# Designing a nanobody against CheA

The target is the chemotaxis protein CheA from Aquisphaera.

Target sequence: MAVSDANSDMFREMFFEEARELLETLDSGLSGDGPPGDSPKRWDPVYRAAHSLKGAAAMVGLAGISQQALAMEKALGQLRTGAAAWGAEISQSLGGQRARLVELIDDEEKRFRAP

Starting nanobody, numbered sequentially along the chain: QVQLQESGGGLVQAGGSLRLSCAASGSEFPSYLLGWYRQAPGKQREFVAISFLSRTSYAGSVKGRFTISRDNAKNTVYLQMNSLEPEDTAVYYCNVRLGTDDYWGQGTQVTVSA

All structures and binding outcomes here are computed predictions rather than measurements.

## CDR1 and CDR3

Can I order I33-and-L99 nanobody, with mutations L33I and G99L, without worrying about losing binding?

Result: Yes, binding is predicted to improve, and this variant becomes the current lead. In CDR1, I33 keeps leucine's contact with target F11 and also reaches target M59. In CDR3, where glycine only grazed the target, L99 forms a backbone-to-backbone hydrogen bond with M59. Binder S31 meets that methionine too. Either mutation could be responsible.

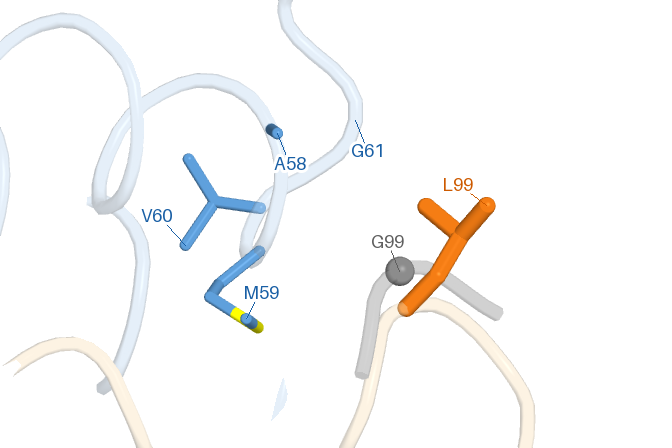
G99L beside target A58, M59 and V60, with the old residue gray, the new one orange and target residues blue. Only one of the repeated predictions is pictured each time, with dashes for its possible hydrogen bonds; the discussion ignores those that don't recur across predictions.

Might the D102N variant bind the target more poorly?

Result: No; predicted binding is similar, and the lead stays. The CDR3 aspartate touches target V3 and hydrogen-bonds to its backbone, whereas asparagine holds no lasting contact. Binder W104 also loses its bond to target M1, suggesting that these bonds contribute little.

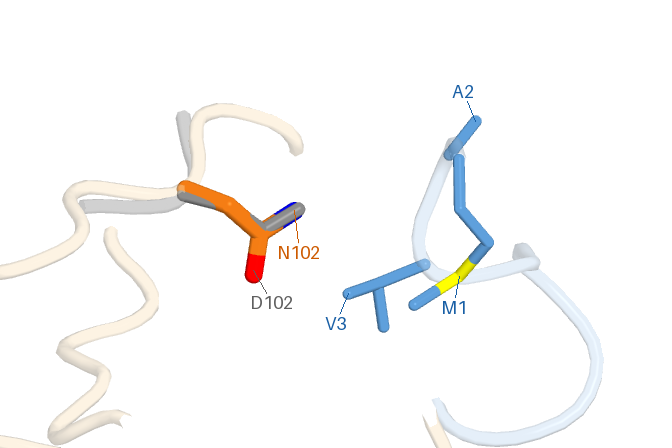
D102N near target M1, A2 and V3.

## The loops around target A56 and M59

Is the L53H variant worse at binding than the current lead?

Result: Yes, it is predicted to be far worse and is dropped. Leucine in CDR2 rests against target E18 and A56. The histidine variant cannot be placed reliably on the target, so contacts cannot explain the loss.

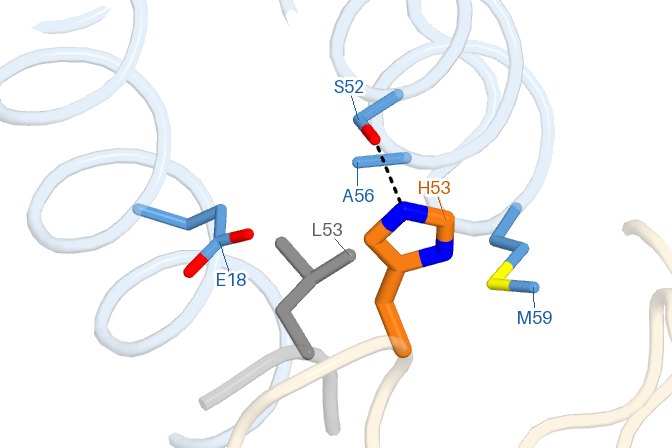
L53H with target E18, S52, A56 and M59.

Could you check whether S31N gives the target a stronger partner?

Result: No, an equivalent one is predicted, so the lead stands. In CDR1, serine touches target G55 and M59, while asparagine keeps only G55. Binder L99 loses its backbone bond, but binder R97 and D102 gain hydrogen bonds to target S4, perhaps compensating.

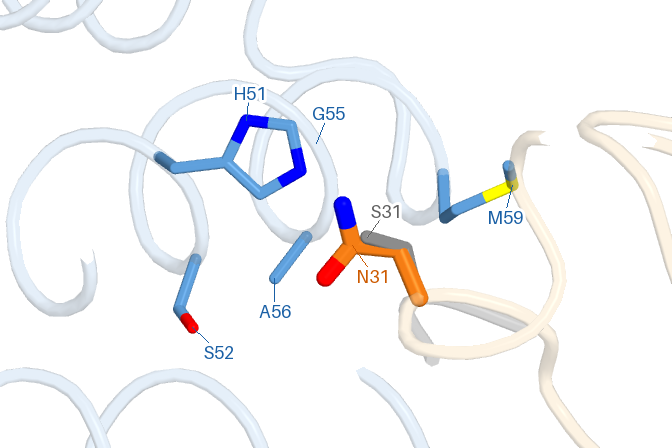
S31N near target G55 and M59.

Does the variant with Y32A and R97F bind more tightly than the current lead?

Result: No; modelled binding is weaker, and neither mutation is kept. Alanine gives up the CDR1 tyrosine's contact with target M59. In CDR3, arginine's hydrogen bond to target S8 and contact with F11 give way to phenylalanine lying against S4. Binder L99's backbone bond also disappears. Either mutation could carry the cost.

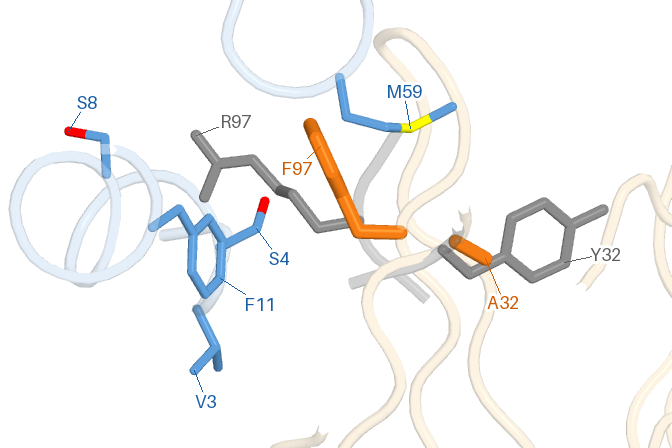
Y32A and R97F with target S4, S8, F11 and M59.

## CDR2 and the target's glutamates

Does R55K together with L98S improve binding?

Result: No, the prediction is roughly neutral, leaving the lead unchanged. Lysine preserves arginine's salt bridge to target E21 but not the one to E18. In CDR3, serine nearly loses leucine's contact with target M59, although neighboring L99 now settles against target A58 and M59, possibly offsetting this.

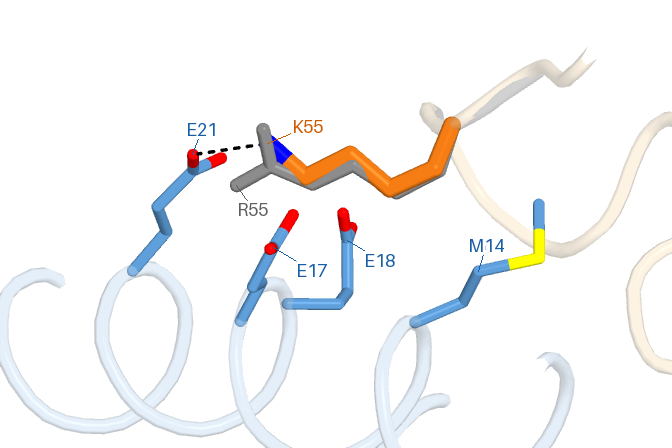
R55K among target M14, E17, E18 and E21.

Can I order L53Q without worrying about losing binding?

Result: No, binding is expected to drop, so leucine stays. Glutamine touches the same target residues, E18 and A56, but binder Y32 and I33 lose target M59, and binder R45 loses target M1. Partly burying a polar amide without a hydrogen bond may be costly.

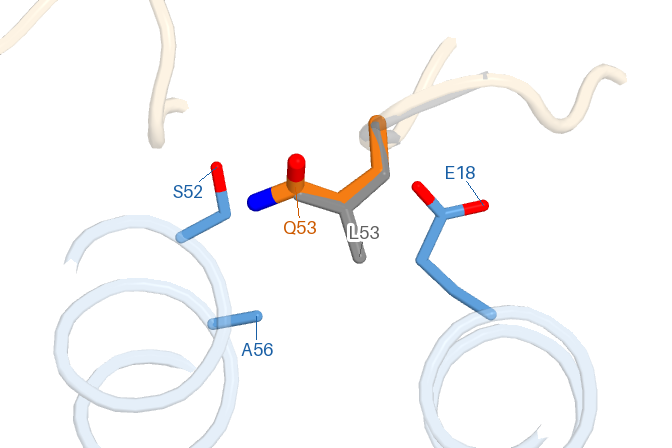
L53Q beside target E18, S52 and A56.

Might the variant with L53Y and R55V bind more poorly?

Result: No; computed binding is similar, and the lead is retained. Valine cannot form arginine's salt bridges. Tyrosine, however, extends to target S52 and G55 and hydrogen-bonds to the A56 backbone, while binder S54 gains bonds to target E18 and E21. Gains and losses may cancel.

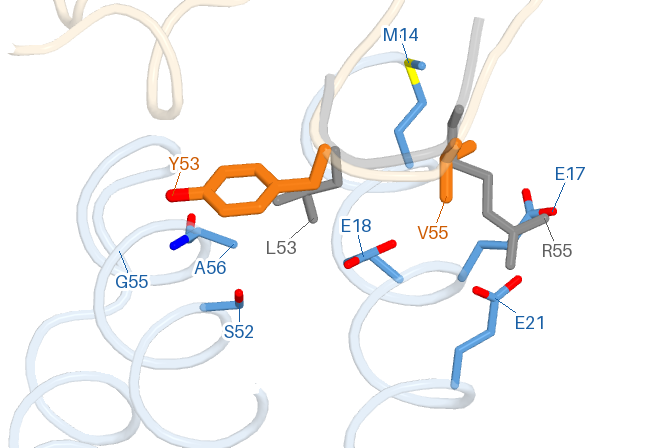
L53Y and R55V with target E18, E21, S52, G55 and A56.

## CDR1 near target G55

Is the S31F variant worse at binding than the current lead?

Result: No, it is predicted to be better and becomes the lead. Phenylalanine keeps serine's contacts with target G55 and M59 and adds H51 and S52, although binder I33 loses M59. The ring probably helps by covering more of the helix, where glycine leaves room for a broad side chain.

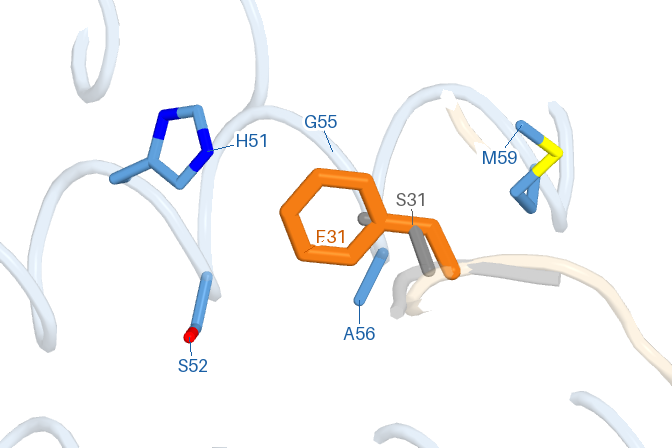
S31F with target H51, S52, G55 and M59.

## Polar contacts in CDR2 and CDR3

Could you check whether S54A with N95I gives the target a stronger partner?

Result: No, a weaker one is predicted, and the pair is discarded. Alanine lacks the hydroxyl with which serine hydrogen-bonds to target E18. In CDR3, N95 has no stable contact and isoleucine only brushes target V3. The lost bond is a plausible cause, though N95I may contribute.

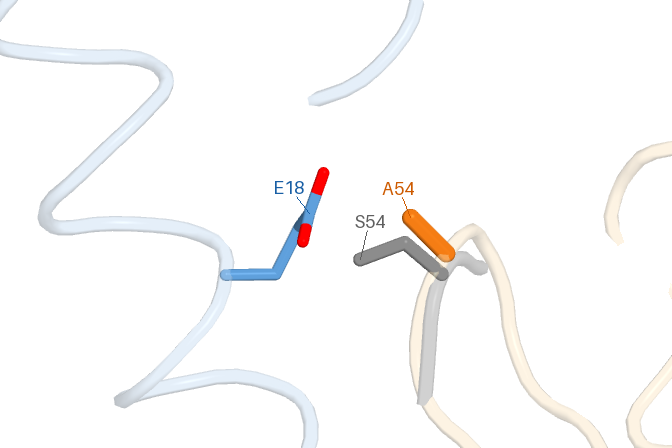
S54A beside target E18.

Does the R55Q variant bind the target more tightly than the current lead?

Result: No, predicted binding is essentially unchanged, so arginine remains. Glutamine gives up the salt bridges to target E18 and E21 but still touches M14 and hydrogen-bonds to E18, as the backbone of binder S54 now does. Positive charge seems dispensable here.

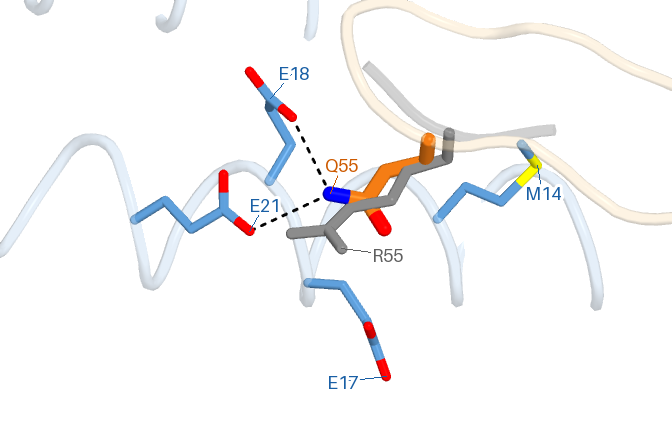
R55Q with target M14, E17, E18 and E21.

Does R97Q improve binding to the target?

Result: No, it makes predicted binding worse and is set aside. In this lead, the CDR3 arginine lies against target F11 and forms a salt bridge with D5. Glutamine keeps only F11, so the loss may come from giving up D5 with nothing in exchange.

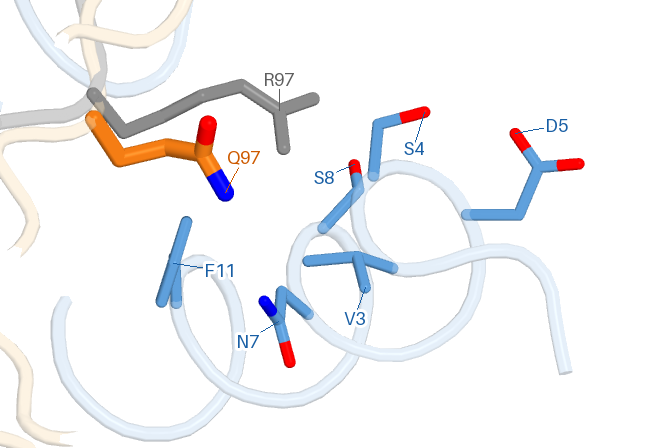
R97Q near target D5 and F11.

## CDR2 around target M14 and E18

Can I order F52S with L53F without worrying about losing binding?

Result: No, predicted binding falls sharply, and the lead stays. Binder F52 nestles among target M14, F15, A56, M59 and V60; serine retains only M14 from that patch. Both new residues hydrogen-bond to target E18, and F53 rests on target S52 rather than A56. Binder F31 also loses target H51 and G55. Emptying the hydrophobic patch is the likely cause, although F52S is not tested alone.

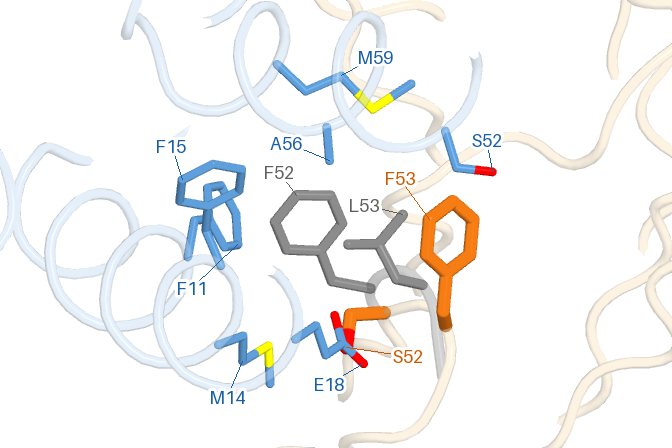
F52S and L53F with target M14, F15, E18, A56 and M59.

Might the variant with S57R and L98M bind more poorly?

Result: No; it is predicted to bind far better and becomes the current lead. Where serine touched only target M10, arginine also reaches M14 and forms a salt bridge with E17. In CDR3, methionine contacts target M59 just as leucine did. The contacts point to R57, whose long stem suits methionines and whose charged tip suits glutamate, but the pair cannot be separated.

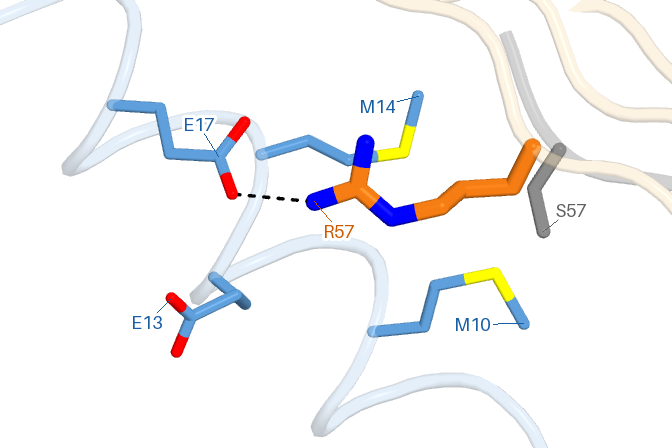
S57R beside target M10, E13, M14 and E17.

Is the variant with L53G and S54T worse at binding than the current lead?

Result: No, their predictions are comparable, and the lead is kept. Glycine surrenders most of leucine's contact with target E18 and A56. Threonine preserves serine's hydrogen bond to E18 and adds a backbone bond and packing there, which may make up the difference.

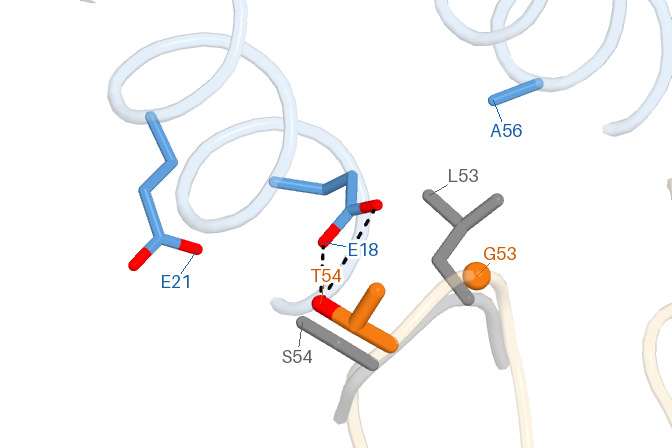
L53G and S54T near target E18, E21 and A56.

Could you check whether S54L with R55T gives the target a stronger partner?

Result: No, a much weaker one is predicted, so both are rejected. Both new residues touch target E18, but the hydrogen bonds and salt bridges from these positions to E17, E18 and E21 vanish. Since other variants tolerate losing R55, the likelier problem is leaving the charged E18 without a polar partner here.

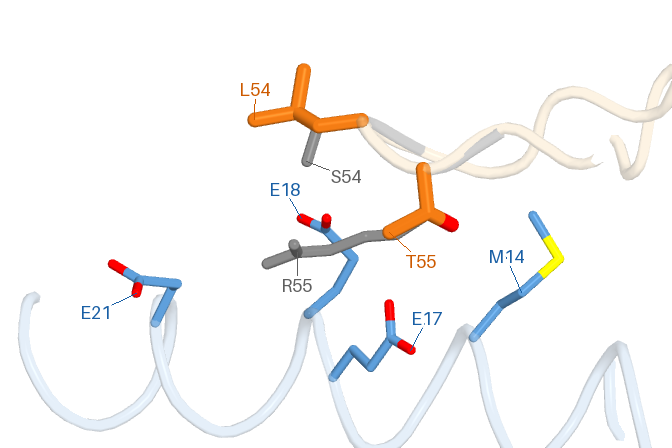
S54L and R55T with target M14, E17, E18 and E21.

Does the variant with P30E and R55Q bind more tightly than the current lead?

Result: No, modelled binding is essentially unchanged, and neither is adopted. In CDR1, proline has no steady contact and glutamate merely skims target H51. Glutamine again trades arginine's salt bridges for a hydrogen bond to target E18, apparently an adequate substitute.

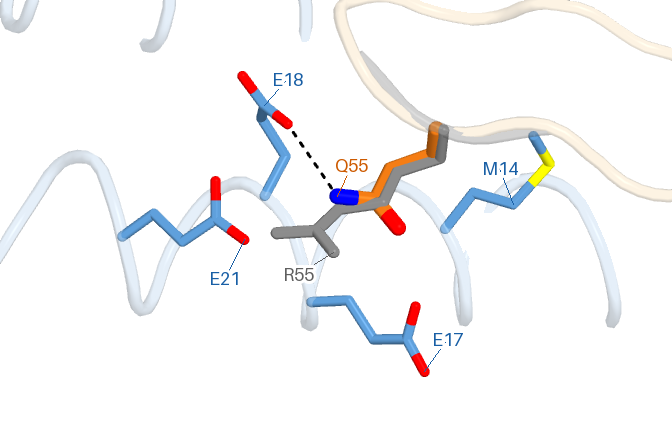
R55Q among target M14, E17, E18 and E21.

## CDR3 and the target's N-terminal end

Does R97Y improve binding to the target?

Result: No, it is predicted to be roughly neutral, so arginine stays. Tyrosine loses the hydrogen bond to target S4 and the salt bridge with D5, but lies against S4 and F11. The salt bridge therefore seems replaceable.

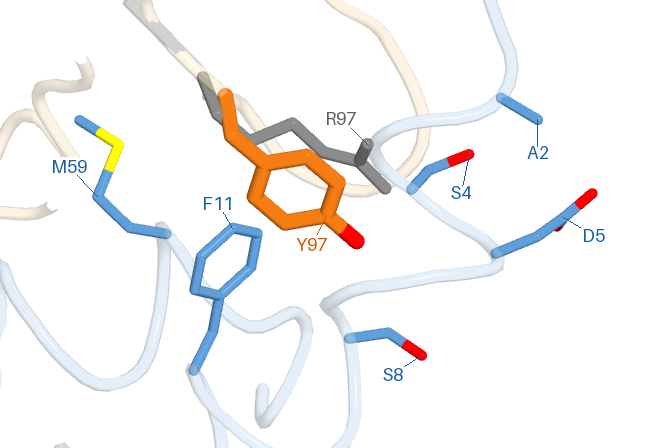
R97Y near target S4, D5 and F11.

Can I order R97Y with T100G without worrying about losing binding?

Result: Yes, binding is expected to hold steady, though the lead is not replaced. Tyrosine now hydrogen-bonds to target D5 in place of arginine's salt bridge and also touches A2, S4 and F11. Glycine grazes A2 and D5, where threonine had no lasting contact. Binder D102 gains bonds to the target backbone while binder F52 loses target M59, perhaps an even trade.

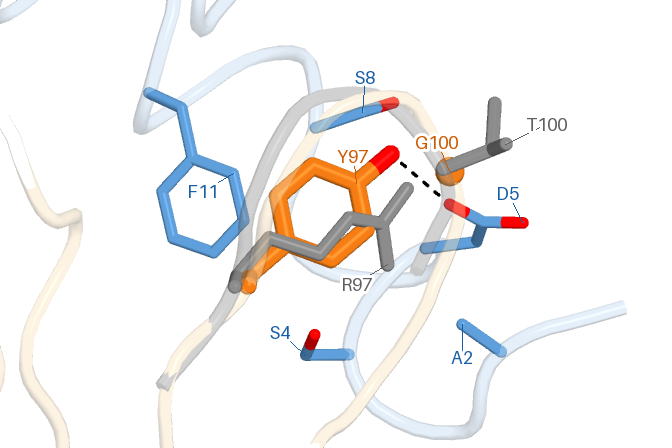
R97Y and T100G with target A2, S4, D5 and F11.

## The whole interface

The best design carries S31F, L33I, S57R, L98M and G99L. It has a confidently modelled interface and is predicted to bind far better than the starting nanobody.

Final sequence: QVQLQESGGGLVQAGGSLRLSCAASGSEFPFYILGWYRQAPGKQREFVAISFLSRTRYAGSVKGRFTISRDNAKNTVYLQMNSLEPEDTAVYYCNVRMLTDDYWGQGTQVTVSA

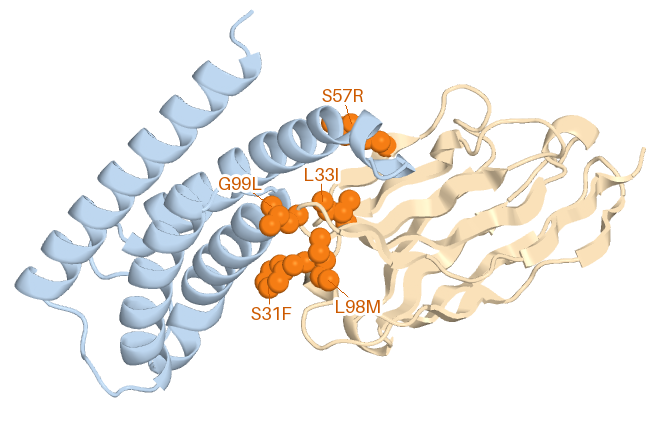
The final complex, with the target pale blue, the binder pale orange and side chains that differ from the start as orange spheres.

The predictions favor a hydrophobic center: binder F52 among target M14, F15, A56, M59 and V60, with an aromatic ring at binder position 31 over target H51, S52 and G55. Binder I33 covers target F11, while M98 and the L99 backbone engage target M59, though these arrive only in paired mutations.

Along the target's acidic helix, they favor arginine at binder position 57 facing E17 and a small hydroxyl side chain at 54 facing E18. Binder position 55 accepts glutamine in place of arginine, and 97 accepts arginine or tyrosine.

They argue against histidine or glutamine at binder position 53 and glutamine at 97. Paired mutations also warn against shrinking F52, combining Y32A with R97F, and removing the hydroxyl at 54, especially when position 55 also stops bonding to target E18.